Designing a minibinder against an addiction module antitoxin

The target, an addiction module antitoxin from Bacillota: MFEIIATEQFEKDIKFYKRKKKFTNIDDDIDAIIEELEEGNLIGDELKGLELPSNEHSFKVRVANSNTNVGKSNGYRLIYYVVKDDLTIFLLTVYYKKEQEDITVREIVGLIEKYCMD

The starting design, an 84-residue minibinder: MERVDYSAGSVLFLRRLFERLRRRGAPRGRDLDDYRRIFFKLRFGFRLTRRDLRILRRFERLGARFDRFYSDFLFNRFMRRVSQ

The two are predicted to dock like this:
């Protein structure tokens, strides 16, 4: 059983999409992902090139957007970071693919350093 | 007996929140007893009362003030799951 922590950046992203883009279903779209993560199912694609220690991993999960009726391929991307030894998962950021094509290694590392260290 | 099946994730969420609050010295007075009573209800499947929900809203305010990992998103998710 993993503890789920949301970073300040993830919180801002949720608020942006809910309030500014009017994606009011975003909580429901993400809920099933959080349930999987709580159970220790590390869904999505592992991100390479981060040079993390062996007990730490980061993943990208594709999430449908039920407000725009798009499937996972064109929906949200949820980035999360796992510290296996601590049984902890940090929700780093979420973005809608139509608004942001991708996220850089530097951005991911910056979020980890800012919110998840120590 | 009619019991509520609270998720293990909900039980863990409350425990970890309160542990972090205690490390910051934030809970005072009856907060520990209130936490223990609510935690018992979640663990053993008893419904929460309106008073219990008001107490959880007090823990929300403590979290927002004192917990570096506090999240409105996750706390609202927790409240939806335990308010059934």
């Amino acid at each position: 059983m993993f503890e789920i922590i949301a970073t300040e950046q993830f919180e801002k992203d949720i608020k942006f999409y809910k309030r500014k883009k009017k994606f009011t279903n975003i909580d429901d779209d993400i809920d099933a992902i959080i349930e999987e993560l709580e159970e220790g199912n590390l869904i999505g694609d592992e991100l390479k090139g981060l040079e993390l220690p062996s007990n730490e991993h980061s993943f990208k999960v594709r999430v449908a957007n039920s407000n725009t009726n798009v499937g996972k391929s064109n929906g949200y991307r949820l980035i999360y970071y796992v510290v296996k030894d601590d049984l902890t998962i940090f929700l780093l950021t979420v973005y809608y693919k139509k608004e942001q094509e991708d996220i850089t290694v530097r951005e991911i590392v910056g979020l980890i350093e800012k919110y998840c260290m120590d | 007996m009619e019991r509520v099946d609270y998720s293990a994730g909900s039980v863990l969420f409350l425990r970890r929140l309160f542990e972090r609050l205690r490390r910051r010295g934030a809970p005072r007075g009856r907060d520990l007893d209130d936490y223990r009573r609510i935690f018992f209800k979640l663990r053993f499947g008893f419904r929460l009362t309106r008073r219990d929900l008001r107490i959880l809203r007090r823990f929300e305010r403590l979290g927002a003030r004192f917990d570096r990992f506090y999240s409105d998103f996750l706390f609202n998710r927790f409240m939806r799951r335990v308010s059934q």

The site combines a hydrophobic patch on the target's strands (I4, I5, A6, F90) with another on its helices (F10, I14, I34), bordered by acidic residues. The binder's fourth helix and a loop before it cover these patches, while its first helix lies against target M1 and E3. All structures and binding effects here come from computation rather than experiment. Each round alters the parent sequence, meaning the best design so far.

1. Binder L74, in the fourth helix, rests on target I4, I5 and A6. Would the L74M variant bind better or worse than the parent sequence? Better, by prediction, and it becomes the new parent. Methionine keeps target I4 and A6 but leaves I5, and elsewhere the binder gives up a hydrogen bond to target E11, a salt bridge to K15 and a contact with D27. A flexible side chain may fit the strand more comfortably, though the contacts alone do not explain the gain.

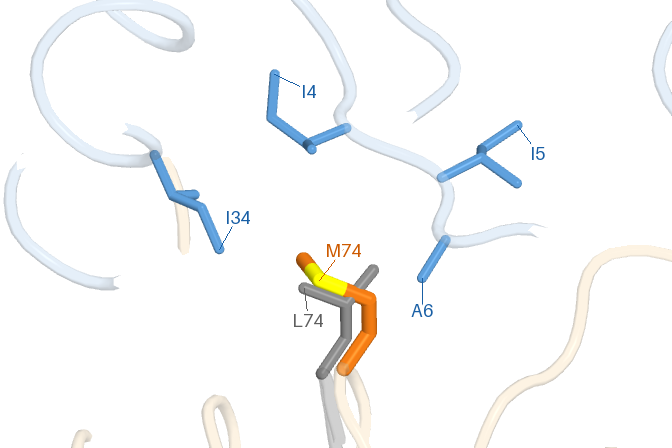
L74M beside target I4, I5, A6 and I34, with the old side chain gray, the new one orange and target residues blue. Dashes in these pictures mark polar contacts in a single prediction; a bond that most other predictions lack is treated as absent in the text.

2. In the binder's loop, F69 lies against target I5 and F90. Is F69V likely to strengthen binding? No, it is predicted to weaken it greatly. Valine still reaches target I5 but loses F90, and new contacts elsewhere do not compensate. It is probably too short to span the patch.

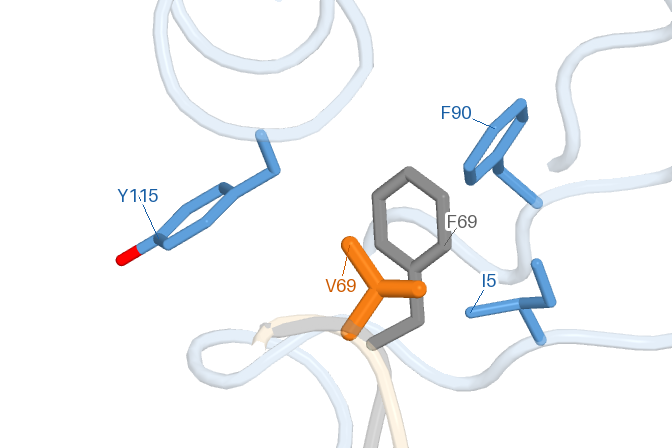
F69V with target I5, F90 and Y115.

3. Binder S71, also in the loop, only grazes target A6 and E11. Would S71M be a step backward? Yes, computed binding worsens sharply. Methionine merely brushes target E11, while binder F69 loses target I5 and F90, and binder R68 loses its hydrogen bond to the backbone of target M117. The larger residue seems to displace the loop.

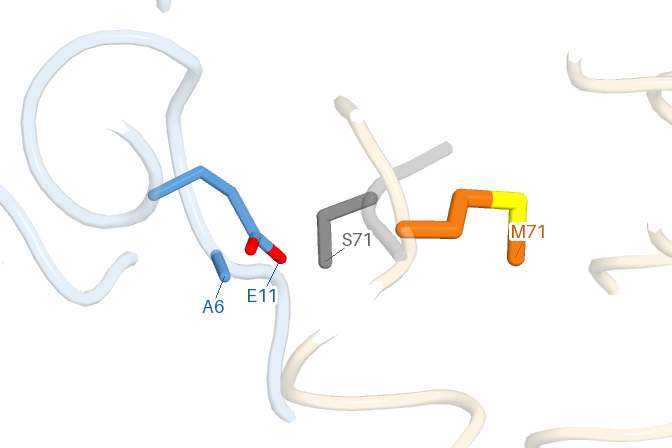
S71M near target A6 and E11.

4. Binder F73, in the fourth helix, nestles among target F10, I14 and I34, and its backbone hydrogen-bonds to target E11. Should F73Q go forward into affinity maturation? No; it seems to undermine modelled binding severely. The variant cannot be placed reliably on the target, so its contacts are unknown. A polar amide is plausibly a poor match for this hydrophobic pocket.

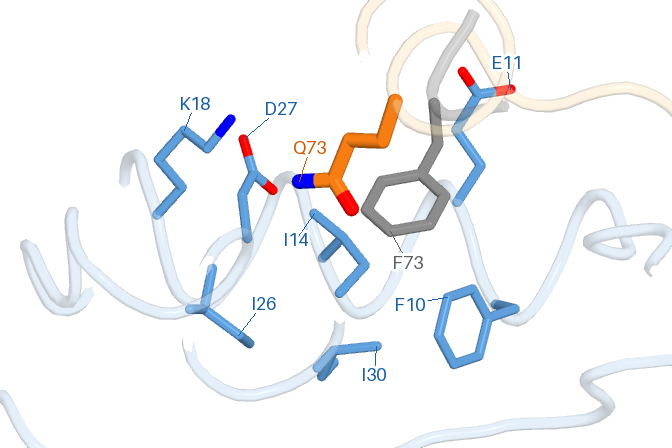
F73Q laid onto the parent's pose, with target residues including F10, E11, I14 and I30.

5. In the binder's first helix, A8 touches target M1. Would A8F bind better or worse than the parent sequence? Neither; the prediction is about the same, so the parent stays. Phenylalanine also touches target M1, binder R68 gains a salt bridge to target D118, and binder M74 reaches target I34. The extra bulk appears tolerated but unrewarded.

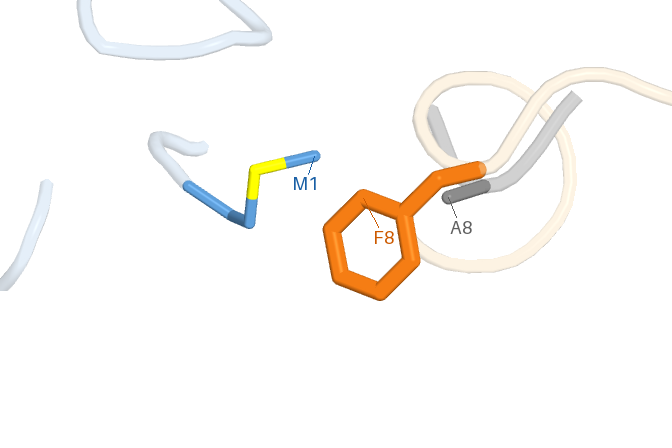
A8F next to target M1.

6. Binder F73 holds its ring against target F10, I14 and I34. Is F73M likely to strengthen binding? No, the expected effect is a large loss. Methionine keeps the backbone hydrogen bond and lies against target F10 and E11, but misses I14 and I34. Hydrophobic character alone seems insufficient without the breadth of the ring.

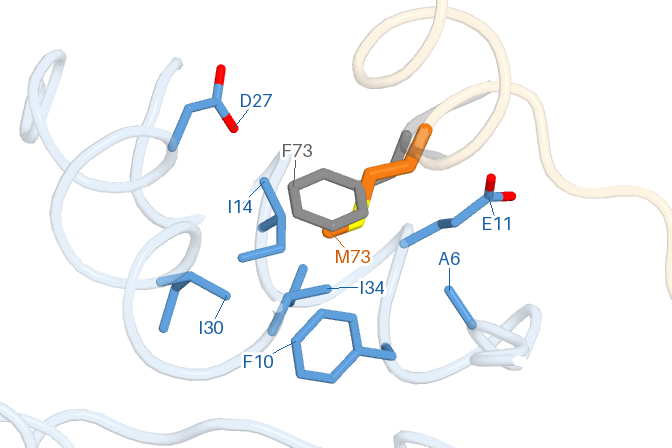
F73M with target residues including F10, E11, I14 and I34.

7. Binder D72, in the fourth helix, hydrogen-bonds through its backbone to target E11, which puts two negative charges close together. Would D72N be a step backward? No, in the predictions it is more like standing still, and D72 stays. Asparagine preserves the hydrogen bond and removes the like-charge pairing, suggesting that the repulsion costs little.

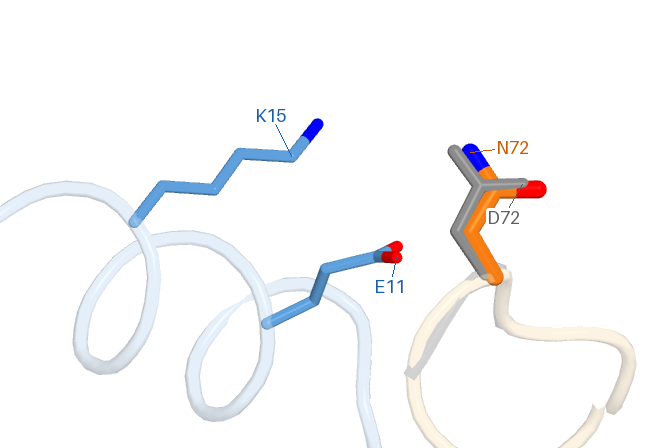
D72N beside target E11 and K15.

8. F73V puts a short, branched side chain where the binder's ring meets target F10, I14 and I34. Should it be carried forward? No; predicted binding falls steeply. Valine touches target E11 and I14, but loses F10, I34 and the backbone hydrogen bond. It probably leaves much of the pocket empty, and a restored salt bridge from binder D72 to target K15 does not rescue it.

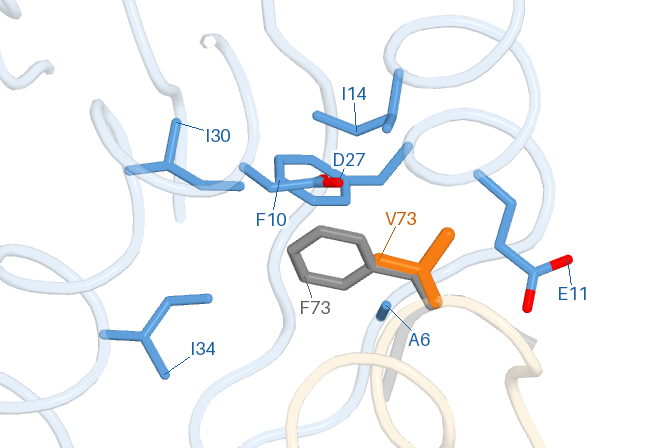
F73V with target residues including F10, E11, I14 and I34.

9. Binder L12, in the first helix, leans on target M1 and E3. Binder R77, in the fourth, forms salt bridges with target D31 and E38 and touches I34. Would L12R/R77A bind better or worse than the parent sequence? Far worse, by computation, with no dependable placement on the target. Alanine cannot make those salt bridges, and arginine may fit poorly in place of leucine, but the two effects cannot be separated.

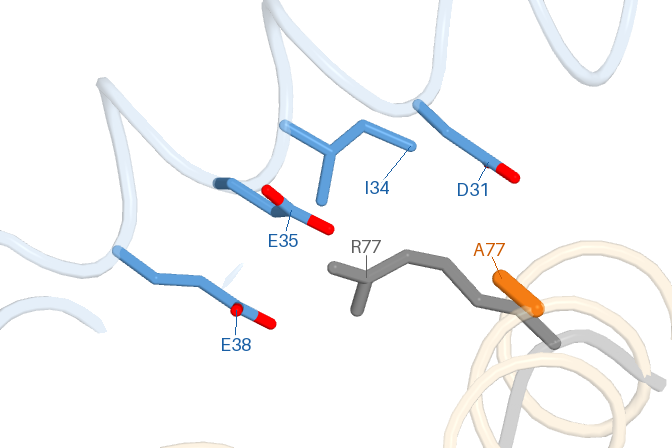
R77A with target D31, I34, E35 and E38.

10. Along the binder's first helix, A8 contacts target M1 and R16 lies against target E3. Is A8G/R16K likely to strengthen binding? Yes, the prediction says so, and both substitutions join the parent sequence. Glycine hardly reaches target M1, while lysine keeps the positive charge and the contact with target E3. These contacts offer no clear reason for the gain, and neither substitution can take the credit alone.

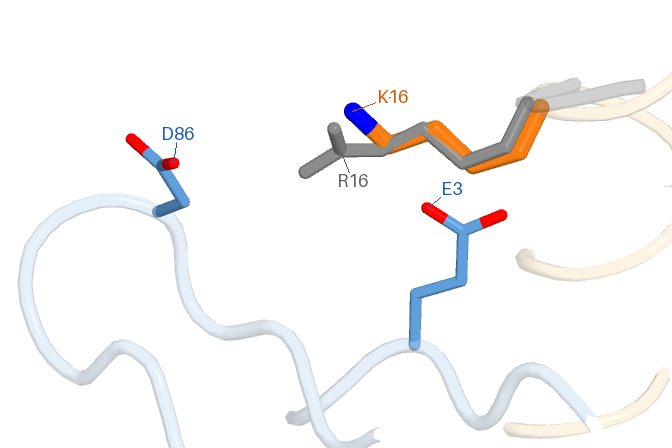
R16K with target E3 and D86.

11. Binder R36, in the second helix, has no lasting contact with the target. Would R36A be a step backward? No, it is a predicted step forward, and the parent sequence takes it up. Alanine has no lasting contact either, so the interface does not explain the result. An indirect effect on the binder's fold or charge is possible.

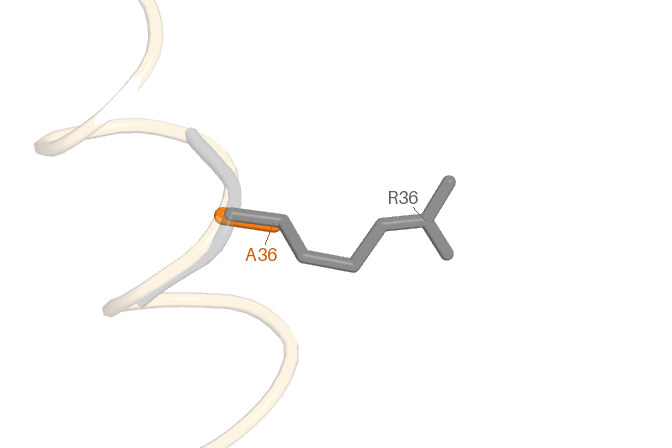
R36A, with no target residue close enough to be drawn.

12. Binder F69 covers target I5 and F90, while binder R81, in the fourth helix, forms salt bridges with target D31 and E35. Should F69V/R81E go into affinity maturation? No; the pair badly undermines computed binding. Valine touches only target Y115, glutamate finds no stable partner, and binder R68 loses its bond to target M117. Reversing a charge beside acidic residues probably hurts, but F69V is very damaging alone in round 2, so the share due to R81E is uncertain.

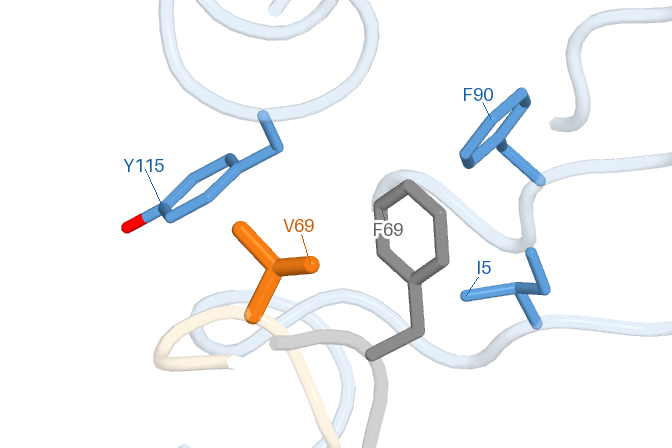
F69V from the paired substitution, with target I5, F90 and Y115.

13. Binder K16 rests against target E3. Would K16N bind better or worse than the parent sequence? Worse, as modelled. Asparagine keeps that contact and adds a hydrogen bond to it, and binder F73 picks up target D27 and I30. Even so, a long, positive side chain such as lysine or arginine may suit this acidic neighbor better than a short, neutral one.

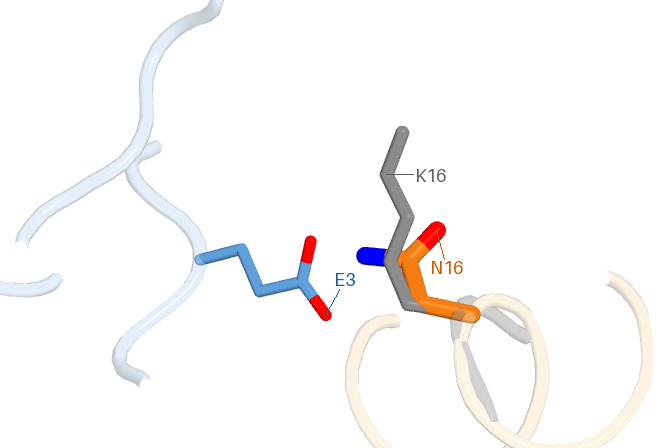
K16N beside target E3.

14. Binder G9, in the first helix, is just within reach of target M1 and E38. Is G9R likely to strengthen binding? No, it is predicted to weaken it a great deal. Arginine contacts target M1 and forms salt bridges with E38 and E39. However, binder R81 trades its bridges to target D31 and E35 for one to E38, and binder L12 leaves target E3. The new pairings seem to come at the expense of a better arrangement.

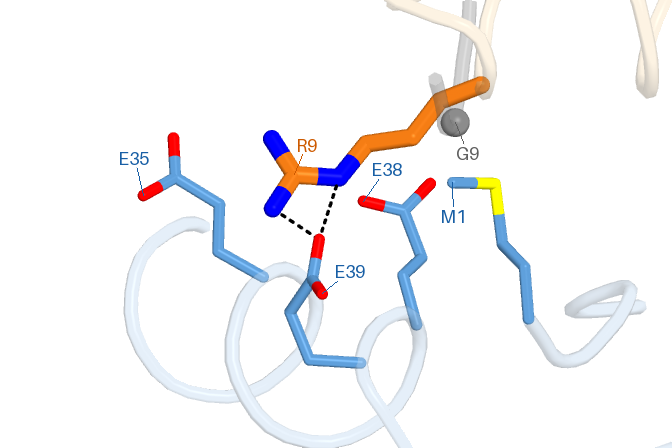
G9R with target M1, E35, E38 and E39.

15. The parent sequence has changed since round 6, but binder F73 still sits among target F10, I14 and I34. Would F73M be a step backward here? Yes, expected binding worsens greatly, and this time no trustworthy bound structure emerges. The result again suggests that the pocket needs the ring's shape.

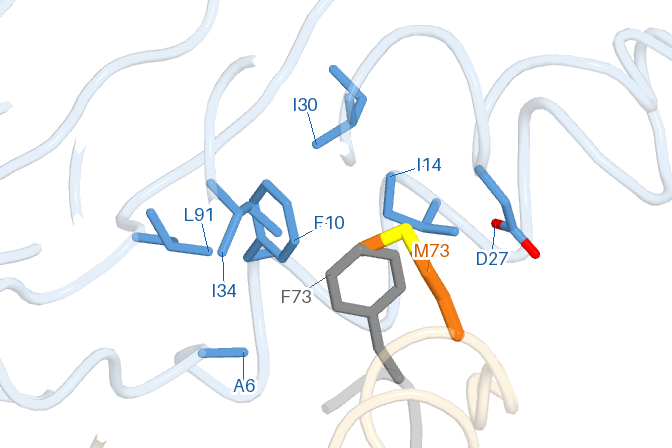
F73M with target residues including F10, I14, I34 and L91.

16. Binder R81 pairs its charge with target D31 and E35. Should R81Y be taken forward? No; it seems to erode predicted binding heavily. Tyrosine hydrogen-bonds to both acids and lies against target D31. The partners are the same, but neutral hydrogen bonds apparently cannot replace the salt bridges.

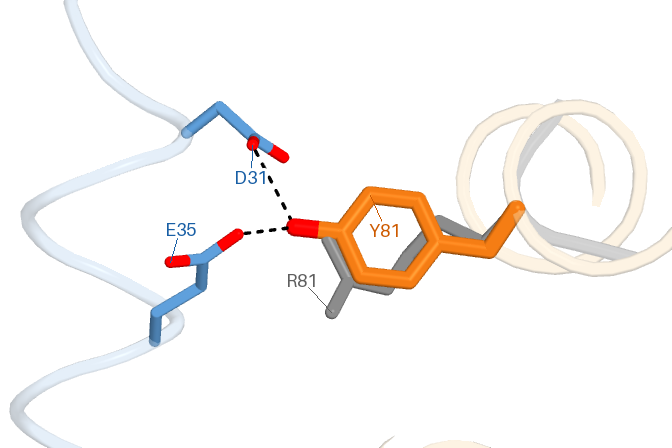
R81Y beside target D31 and E35.

17. F69W enlarges the binder's loop ring that meets target I5 and F90. Would this variant bind better or worse than the parent sequence? Much worse, by prediction. Tryptophan keeps both contacts and adds target Y115 and C116, but binder R68, M74 and L12 lose target M117, A6 and M1, respectively. The larger ring may shift how the binder sits, so this position seems to need a close match in size.

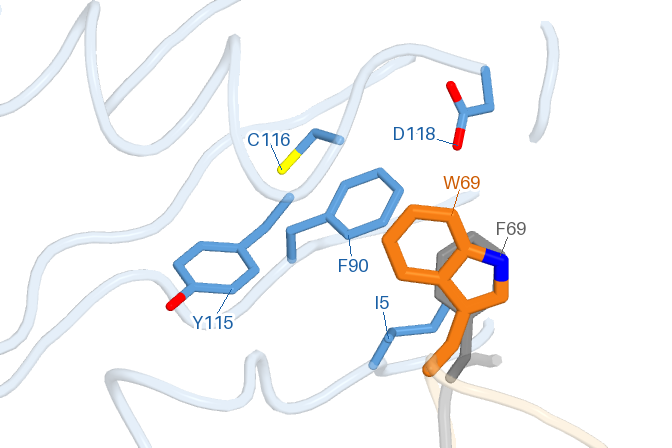
F69W with target I5, F90, Y115, C116 and D118.

The best design overall comes from round 11 and carries A8G/R16K/R36A/L74M. It is predicted to bind far better than the start, and its interface is modelled with confidence.

Its sequence: MERVDYSGGSVLFLRKLFERLRRRGAPRGRDLDDYARIFFKLRFGFRLTRRDLRILRRFERLGARFDRFYSDFMFNRFMRRVSQ

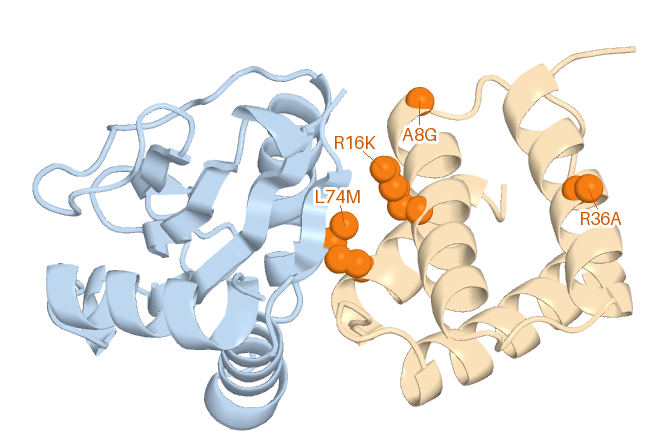
The final complex, with the target pale blue, the binder pale orange and side chains that differ from the start as orange spheres.

For this target, the predictions favor a closely fitted hydrophobic center. On the binder, that means phenylalanine at 73 against target F10, I14 and I34, phenylalanine at 69 against target I5 and F90, and methionine at 74 over target I4 and A6. Around this center they favor positive side chains: binder R77 and R81 facing target D31, E35 and E38, and binder K16 and R20 near target E3. Binder L12 against target M1 and E3, and the hydrogen bond from binder R68 to target M117, round out the modelled interface, along with backbone bonds from binder D72 and F73 to target E11.

The predictions disfavor smaller or polar replacements for binder F73, a smaller or larger residue at 69, bulky substitutions at 9 or 71, and loss of the positive charge at 16 or 81. Above all, they favor preserving the existing fit over adding contacts that disturb it.